# Fitting a nanobody to the delta subunit of ATP synthase

A protein surface that mixes charged and hydrophobic side chains poses a problem: a binder must cover the nonpolar patches without stranding polar groups that would otherwise be solvated. The delta subunit of ATP synthase from Bacillaceae offered such a surface, spread over helices, loops and strands, and a nanobody had to match it with its three binding loops, CDR1 to CDR3. None of these nanobodies was made or assayed, so every structure and binding effect described here is a prediction.

Target sequence: MSKANVAKRYAEALFQIGKEKETLDHLEPELLTVKEVFESNDAFLKYLQHPQVELEKKKQLLRTAFDGFSSDVLNTLSLLVDRHNQAIVPEVIEHFITLKNELQKVAVATVYTVRELTEEEQVSLKKVFVQRLEVKEVKINQVIDSTVLGGVRIKIGNTVYDGTLKGKLDRLERQIVTAN

Starting nanobody: QVQLVESGGGSVQAGGSLRLSCAASGRTSSILSMAWFRQAPGKERENVAVIFWKVKFTYYAESVKGRFTISRDNAKNTVYLQMNSLKPEDTAVYYCAAKERRKSYGDPPLKYKYWGQGTQVTVSS

Residues are numbered sequentially along each chain, without an antibody numbering scheme. All replacements were in the nanobody, and each mutant was built from and compared with the current lead, the best design up to that point.

## The loops against the central helix

At the start, binder L32, F52 and L110 rested on a target helix bearing T33, E36 and V37, while binder K99 formed a salt bridge with E36. CDR2 extended toward target F44 and D67, and CDR3 toward target I97 and N141.

The first mutant, L32K/Y59W, was expected to be a much weaker binder. Binder L32 had packed against target T33 and E36, and Y59 against target N41 and A43. The mutant could not be placed reliably on the target. A charge at a packing position or an oversized ring could have been responsible, but the two were not separated.

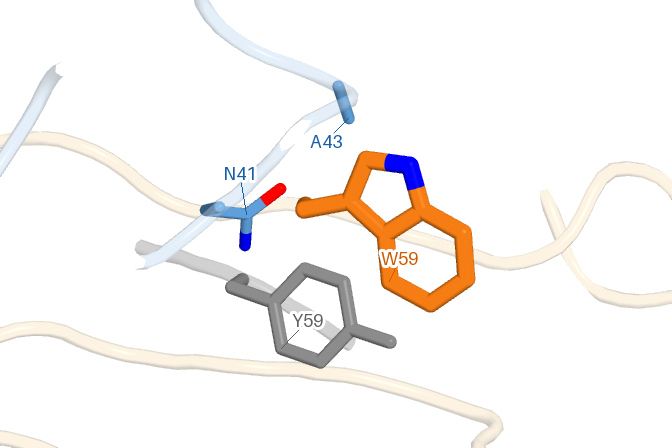
Y59W beside target N41 and A43, with the old side chain in gray, the new one in orange and target residues in blue. Each close-up shows one of several predicted models, with close polar atoms joined by dashes; some don't hold up in repeat predictions, and the text doesn't count them.

F52V/P108Y/L110F was strongly disfavored by the calculation. Binder F52 had covered target V37, L110 had leaned on target E36, and P108 had grazed the stretch around target N141. No dependable binding mode emerged. Shrinking one contact while enlarging two other side chains may have spoiled the fit.

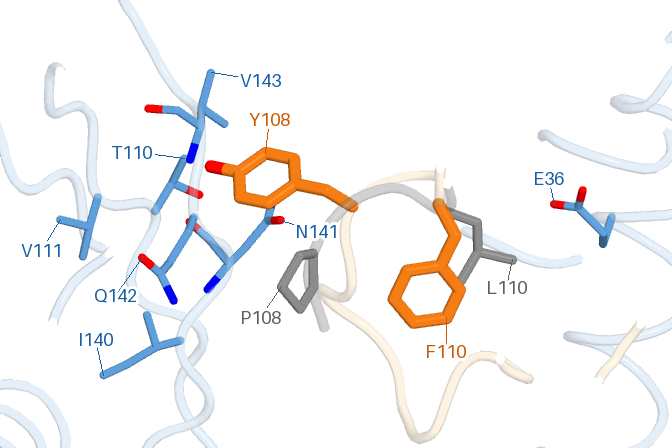
P108Y and L110F, with the mutant laid onto the earlier design's pose, near target E36 and I140 to V143.

## CDR3 around position 105

With Y105E, predicted affinity was essentially unchanged. The tyrosine had packed on target I97, whereas glutamate only brushed target L32, K35 and I97. The ring's contact therefore seemed to be worth little. The starting design remained the current lead.

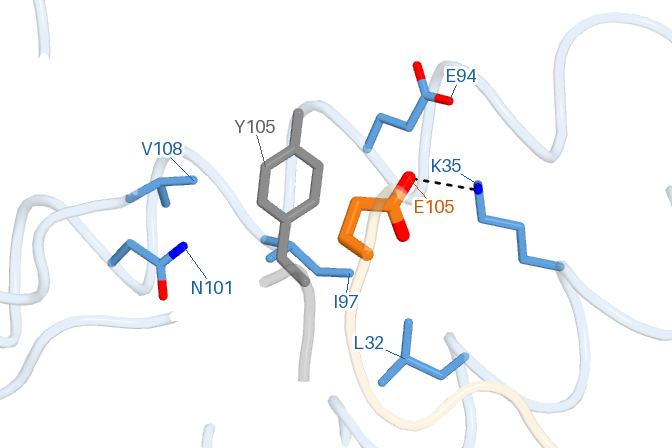
Y105E among target L32, K35, E94 and I97.

Y105H was likewise neutral in the calculation and was not kept. Histidine preserved the packing on target I97, and binder F57 gained a contact with target L61. A smaller, more polar ring evidently served about as well as tyrosine.

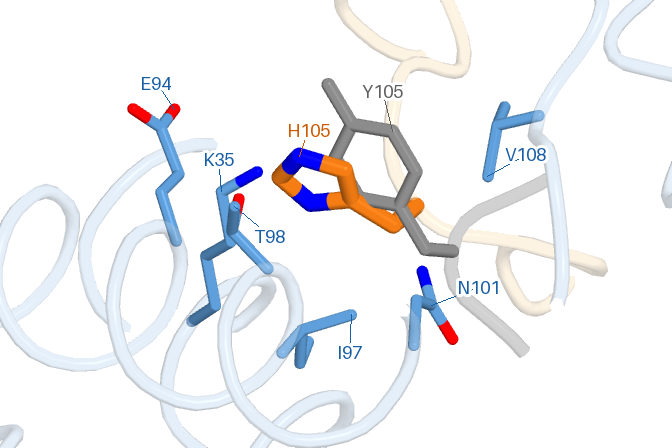
Y105H near target K35, E94, I97 and N101.

P109L was predicted to leave the stability of the complex about the same. The proline had lain at the fringe of target N141 and Q142, and leucine found no lasting partner. Binder K56 lost its packing on target D67, at no evident cost. Added hydrophobic surface presumably gained nothing where it met no target, and the proline was retained.

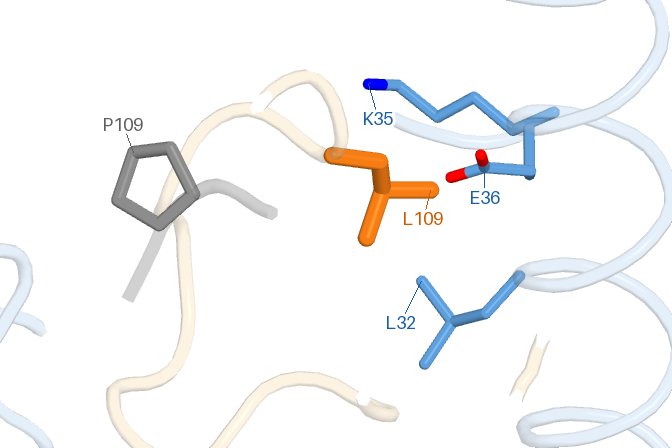
P109L, with the old binder laid onto the new pose, shown with target L32, K35 and E36.

Y59T/Y105V produced a large increase in predicted affinity and became the current lead. Binder T59 gave up the tyrosine's contact with target A43, but packed on target N41 and hydrogen-bonded to it. V105 packed against target K35 and E94 as well as I97, and its backbone formed a hydrogen bond with target N141. Nearby, binder S104 traded its packing on target K139 for packing on V108 and a hydrogen bond to N101, while binder D107 paired with target K155.

A compact, branched valine can nestle against isoleucine and the nonpolar stems of charged residues, and it may have let CDR3 settle more closely. Neither replacement was tried alone, however, so the credit belonged to the pair.

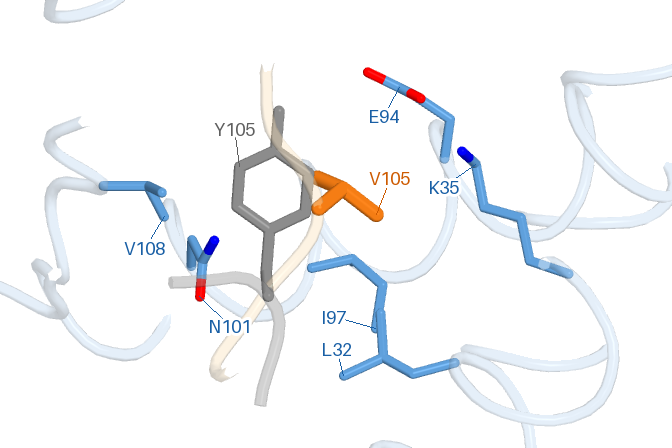
Y105V among target K35, E94, I97 and N101.

## CDR2 between target F44 and D67

F57Y was predicted to stabilize the complex and was carried forward. The phenylalanine had packed on target F44. Tyrosine packed on target N41, F44 and L61 and hydrogen-bonded to the backbone of F44. Binder T59 lost its hydrogen bond to target N41, while the backbone of binder S104 gained one to target N141. Because the replacement added only a hydroxyl, this patch appeared to suit an aromatic ring with a polar tip.

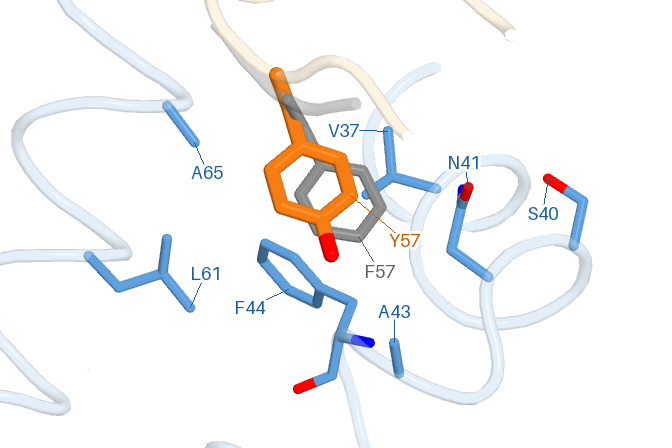
F57Y beside target N41, F44 and L61.

Predicted affinity decreased sharply with K56S, and no reliable pose was found. Binder K56 had packed on target D67, formed a salt bridge with it, and shared a backbone hydrogen bond with target A65. Serine could in principle keep the backbone bond, but has neither the reach nor the charge of lysine. This single replacement suggested that the long, basic side chain helped anchor CDR2.

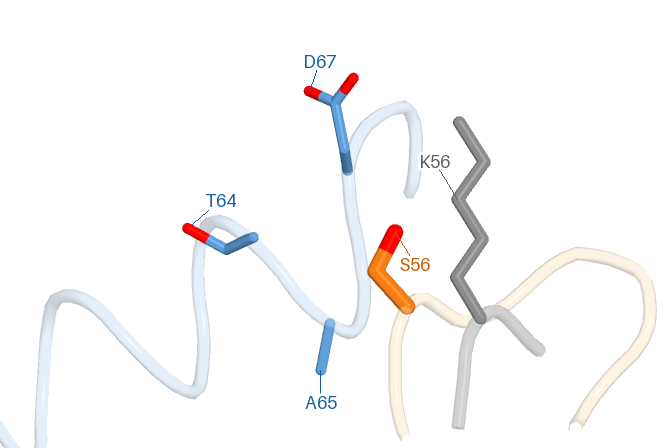
K56S near target T64, A65 and D67.

The calculation strongly disfavored Y57F/L110R. Binder F57 kept the ring contacts but lost the hydrogen bond to target F44. R110 made no persistent contact, although it replaced a leucine that had packed on the acidic target E36. The nanobody shifted, breaking the salt bridge from binder K99 to E36 and the contacts of S104 with target N101 and V108. Binder R102 paired with target E39 but also approached the like-charged K35. Placing a positive residue near an acid had not secured a salt bridge.

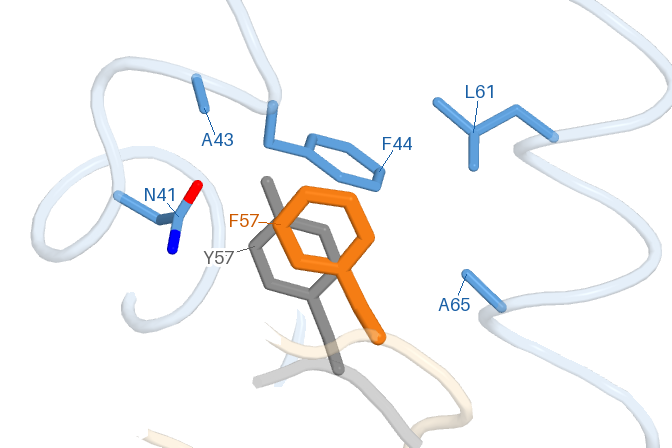
Y57F with target N41, F44, L61 and A65.

## Position 104 and the target's strands

F52H/V55F/S104F was expected to bind far more weakly, and its position on the target was uncertain. Binder F52 had packed on target V37 and N41, and V55 on target V37, A65 and F66. S104 had touched target V108 and hydrogen-bonded to N101 and N141. Putting rings in place of two small residues may have crowded the interface, while histidine made the cover over V37 more polar.

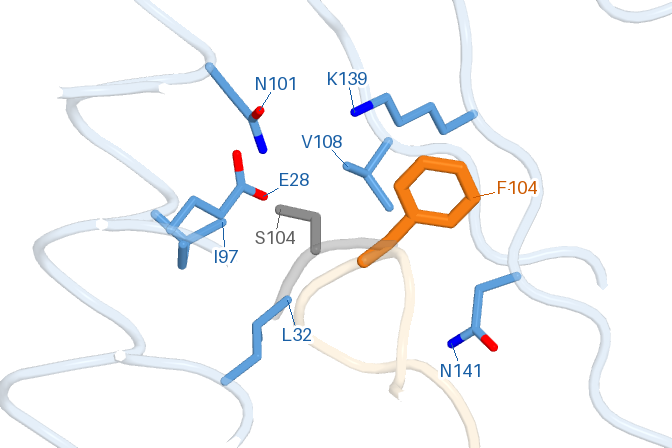
S104F among target N101, V108, K139 and N141.

S104Y alone was predicted to destabilize the complex. The tyrosine packed on target V108 and K139 but lost the serine's hydrogen bonds. Its neighbor V105 lost both its packing on target K35 and its backbone bond to N141, and binder P108 left target Y112. The ring apparently won local contact at the expense of the rest of the loop.

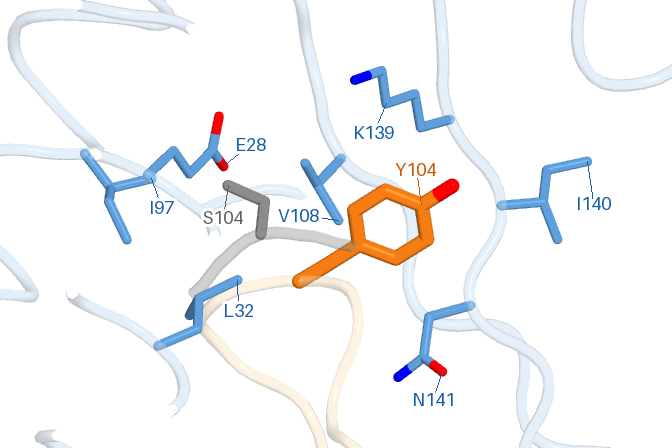
S104Y near target V108, K139 and N141.

Y57F/P109G lowered predicted affinity. Binder F57 again kept its packing without the hydrogen bond to target F44, and glycine, like the proline before it, had no steady partner. CDR3 lost contacts with target Y112, N141 and K155, while binder R102 gained salt bridges to target E36 and E39 and came close to K35. The result agreed with the earlier preference for tyrosine, though a more flexible loop could also have contributed.

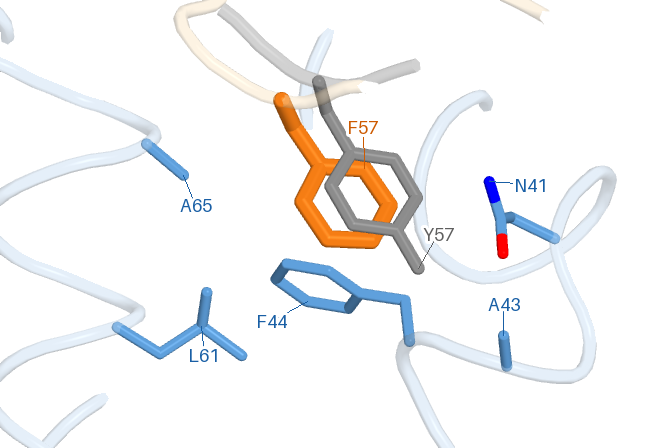
Y57F beside target N41, A43, F44 and L61.

The L32I/S104A mutant was also expected to be a weaker binder. Isoleucine kept the leucine's contacts with target T33 and E36. Alanine still touched target V108 but lost the hydrogen bonds to N101 and N141. Binder V105 drew away from target K35, and binder K113 and Y114 from target E116. Small size might not have been enough at position 104, although the change in branching at position 32 was not ruled out as the cause.

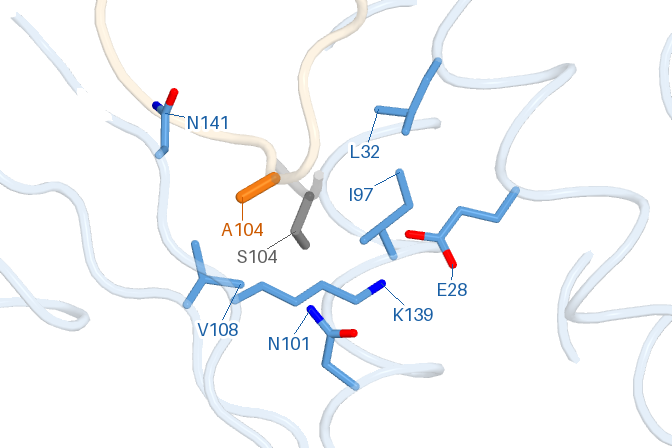
S104A near target N101, V108 and N141.

## The helix face and its flanks

Predicted affinity increased with R27T/F52W/D107E, which became the current lead. Where binder F52 had packed on target V37 and N41, the broader tryptophan spanned E36, V37 and S40. T27 gave up a salt bridge to target E119, and E107 gave up one to target K155, only skimming Y112. Binder R102 gained a salt bridge to target E36, and the backbone of K103 bonded to target K139.

The hydrogen bonds from binder Y57 to target F44 and from S104 to target N141 disappeared, as did the packing of P108 on target Y112, so none was indispensable. Better coverage of the helix was a plausible source of the gain, but tryptophan was not tested alone.

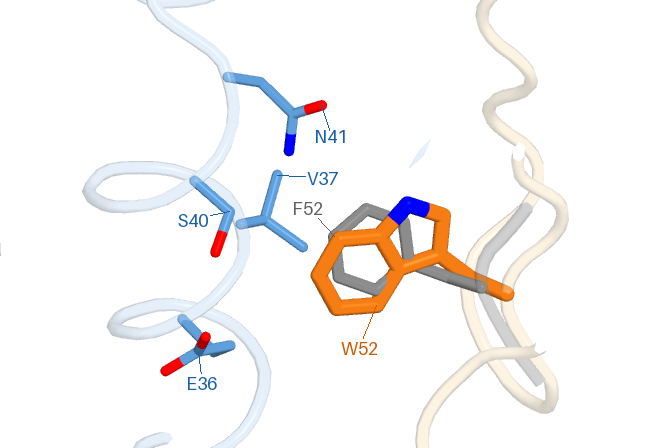
F52W against target E36, V37, S40 and N41.

K56R/Y57F/S104Y was predicted to destabilize the complex severely. Arginine reproduced the lysine's contacts with target A65 and D67, and phenylalanine reproduced the packing of Y57. Binder S104 had by now touched the target only lightly, and its replacement packed on target K139. However, the backbone bonds from binder K103 to target K139 and from V105 to target N141 were lost, and W52 left target S40. The disturbance of CDR3 resembled that seen with S104Y alone, which left the merit of arginine unresolved.

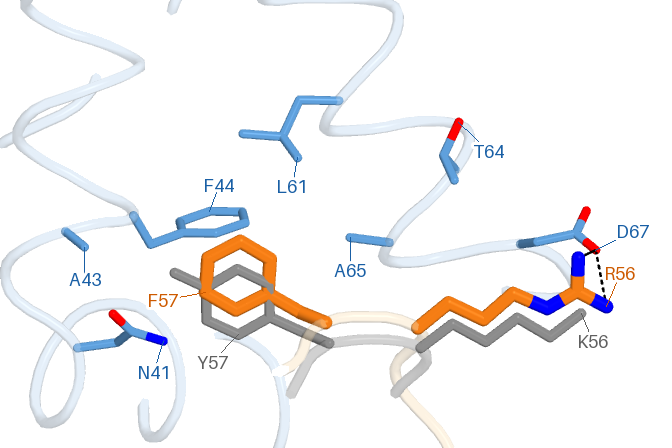
Y57F and K56R with target F44, L61, A65 and D67.

L32A/Y57W/S104I was disfavored by the calculation. Alanine no longer reached target T33 and E36, and binder L110 also lost E36. W57 added contact with target A43 and a hydrogen bond to N41, while I104 packed on target V108 and K139 to N141. Yet the backbone bonds of binder K103 and V105 were again lost. The new side-chain contacts apparently did not offset these losses.

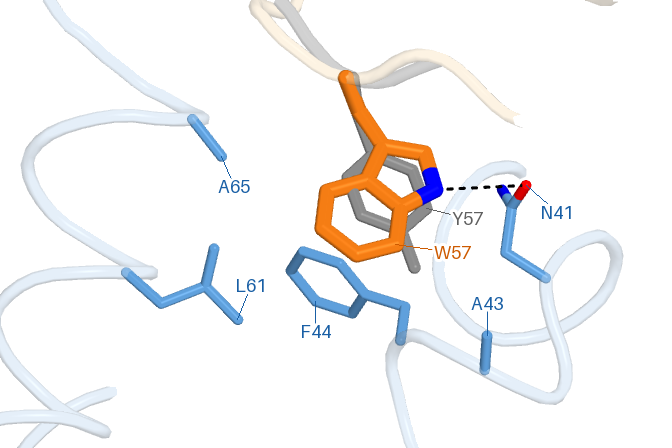
Y57W beside target N41, A43, F44 and L61.

A large decrease in predicted affinity followed Y57G/V105T. Glycine removed the ring that had covered target F44 and L61, leaving only slight contact with N41. The nanobody adopted a different pose, with T105 against target E28 instead of K35, E94 and I97. Since position 105 had earlier tolerated polar residues, the missing ring was the likelier cause, though this was not isolated.

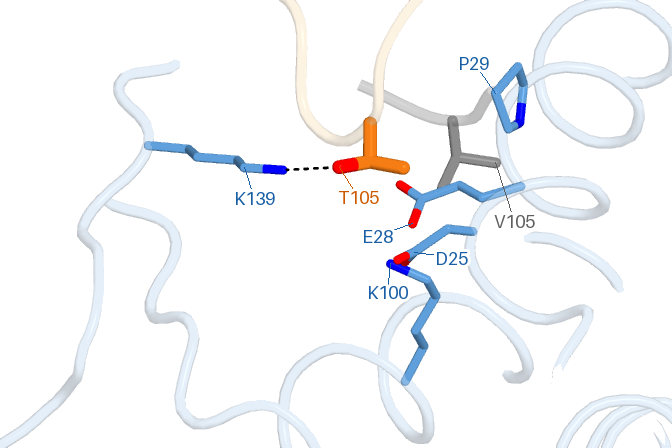
V105T, with the old binder laid onto the new pose, near target D25, E28 and P29.

G106T/L110R was expected to be a much weaker binder. Binder G106 had only grazed target N141, whereas T106 formed a backbone hydrogen bond with it. The backbone bonds of K103 and V105 were lost, and R110 scarcely reached target E36, on which leucine had packed. New contacts from binder R102 to target E39 and from V105 to target L32 did not compensate. Either the arginine or the loss of glycine's conformational freedom could have unsettled the loop.

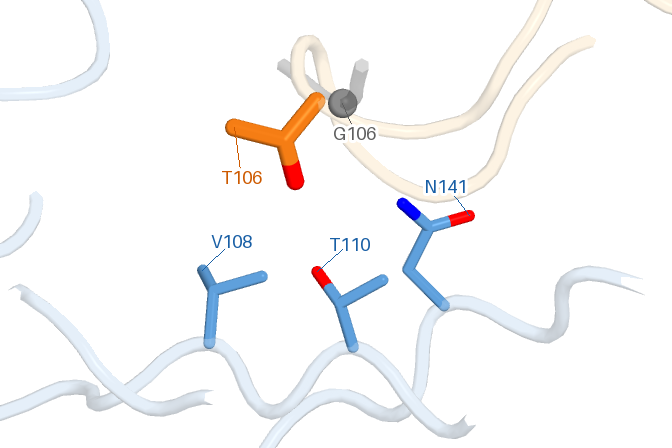
G106T near target V108, T110 and N141.

## The interface as a whole

The best design carried R27T/F52W/F57Y/Y59T/Y105V/D107E. It was predicted to bind far more strongly than the starting nanobody, with a confidently modelled interface.

Final nanobody: QVQLVESGGGSVQAGGSLRLSCAASGTTSSILSMAWFRQAPGKERENVAVIWWKVKYTTYAESVKGRFTISRDNAKNTVYLQMNSLKPEDTAVYYCAAKERRKSVGEPPLKYKYWGQGTQVTVSS

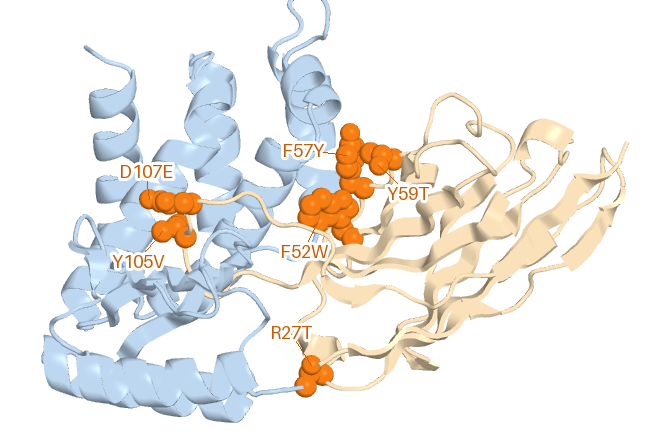
The final complex, with the target in pale blue, the binder in pale orange and the side chains that differ from the start as orange spheres.

On the central helix, the predictions favored nonpolar cover with positive charges alongside. Binder L32, W52 and L110 packed over the face from target T33 to S40, while K99 and R102 paired with target E36. In CDR2, they favored a compact V55 against target V37, A65 and F66, a long basic residue at 56 for target D67, and tyrosine at 57 over target F44 and L61. Threonine at 59 was favored together with valine at 105.

In CDR3, the favored arrangement placed V105 against target K35, E94 and I97 and P108 against target V143. It kept S104 and G106, with backbone hydrogen bonds from binder K103 and V105 to target K139 and N141.

The clearest changes to avoid, each computed in isolation, were serine at 56 and tyrosine at 104. Other replacements at 104, arginine at 110, and departures from leucine at 32 or tyrosine at 57 were disfavored in combinations, so that evidence was less direct. Overall, the predictions favored side chains that covered the helices while leaving the CDR3 backbone free to meet the target's strand.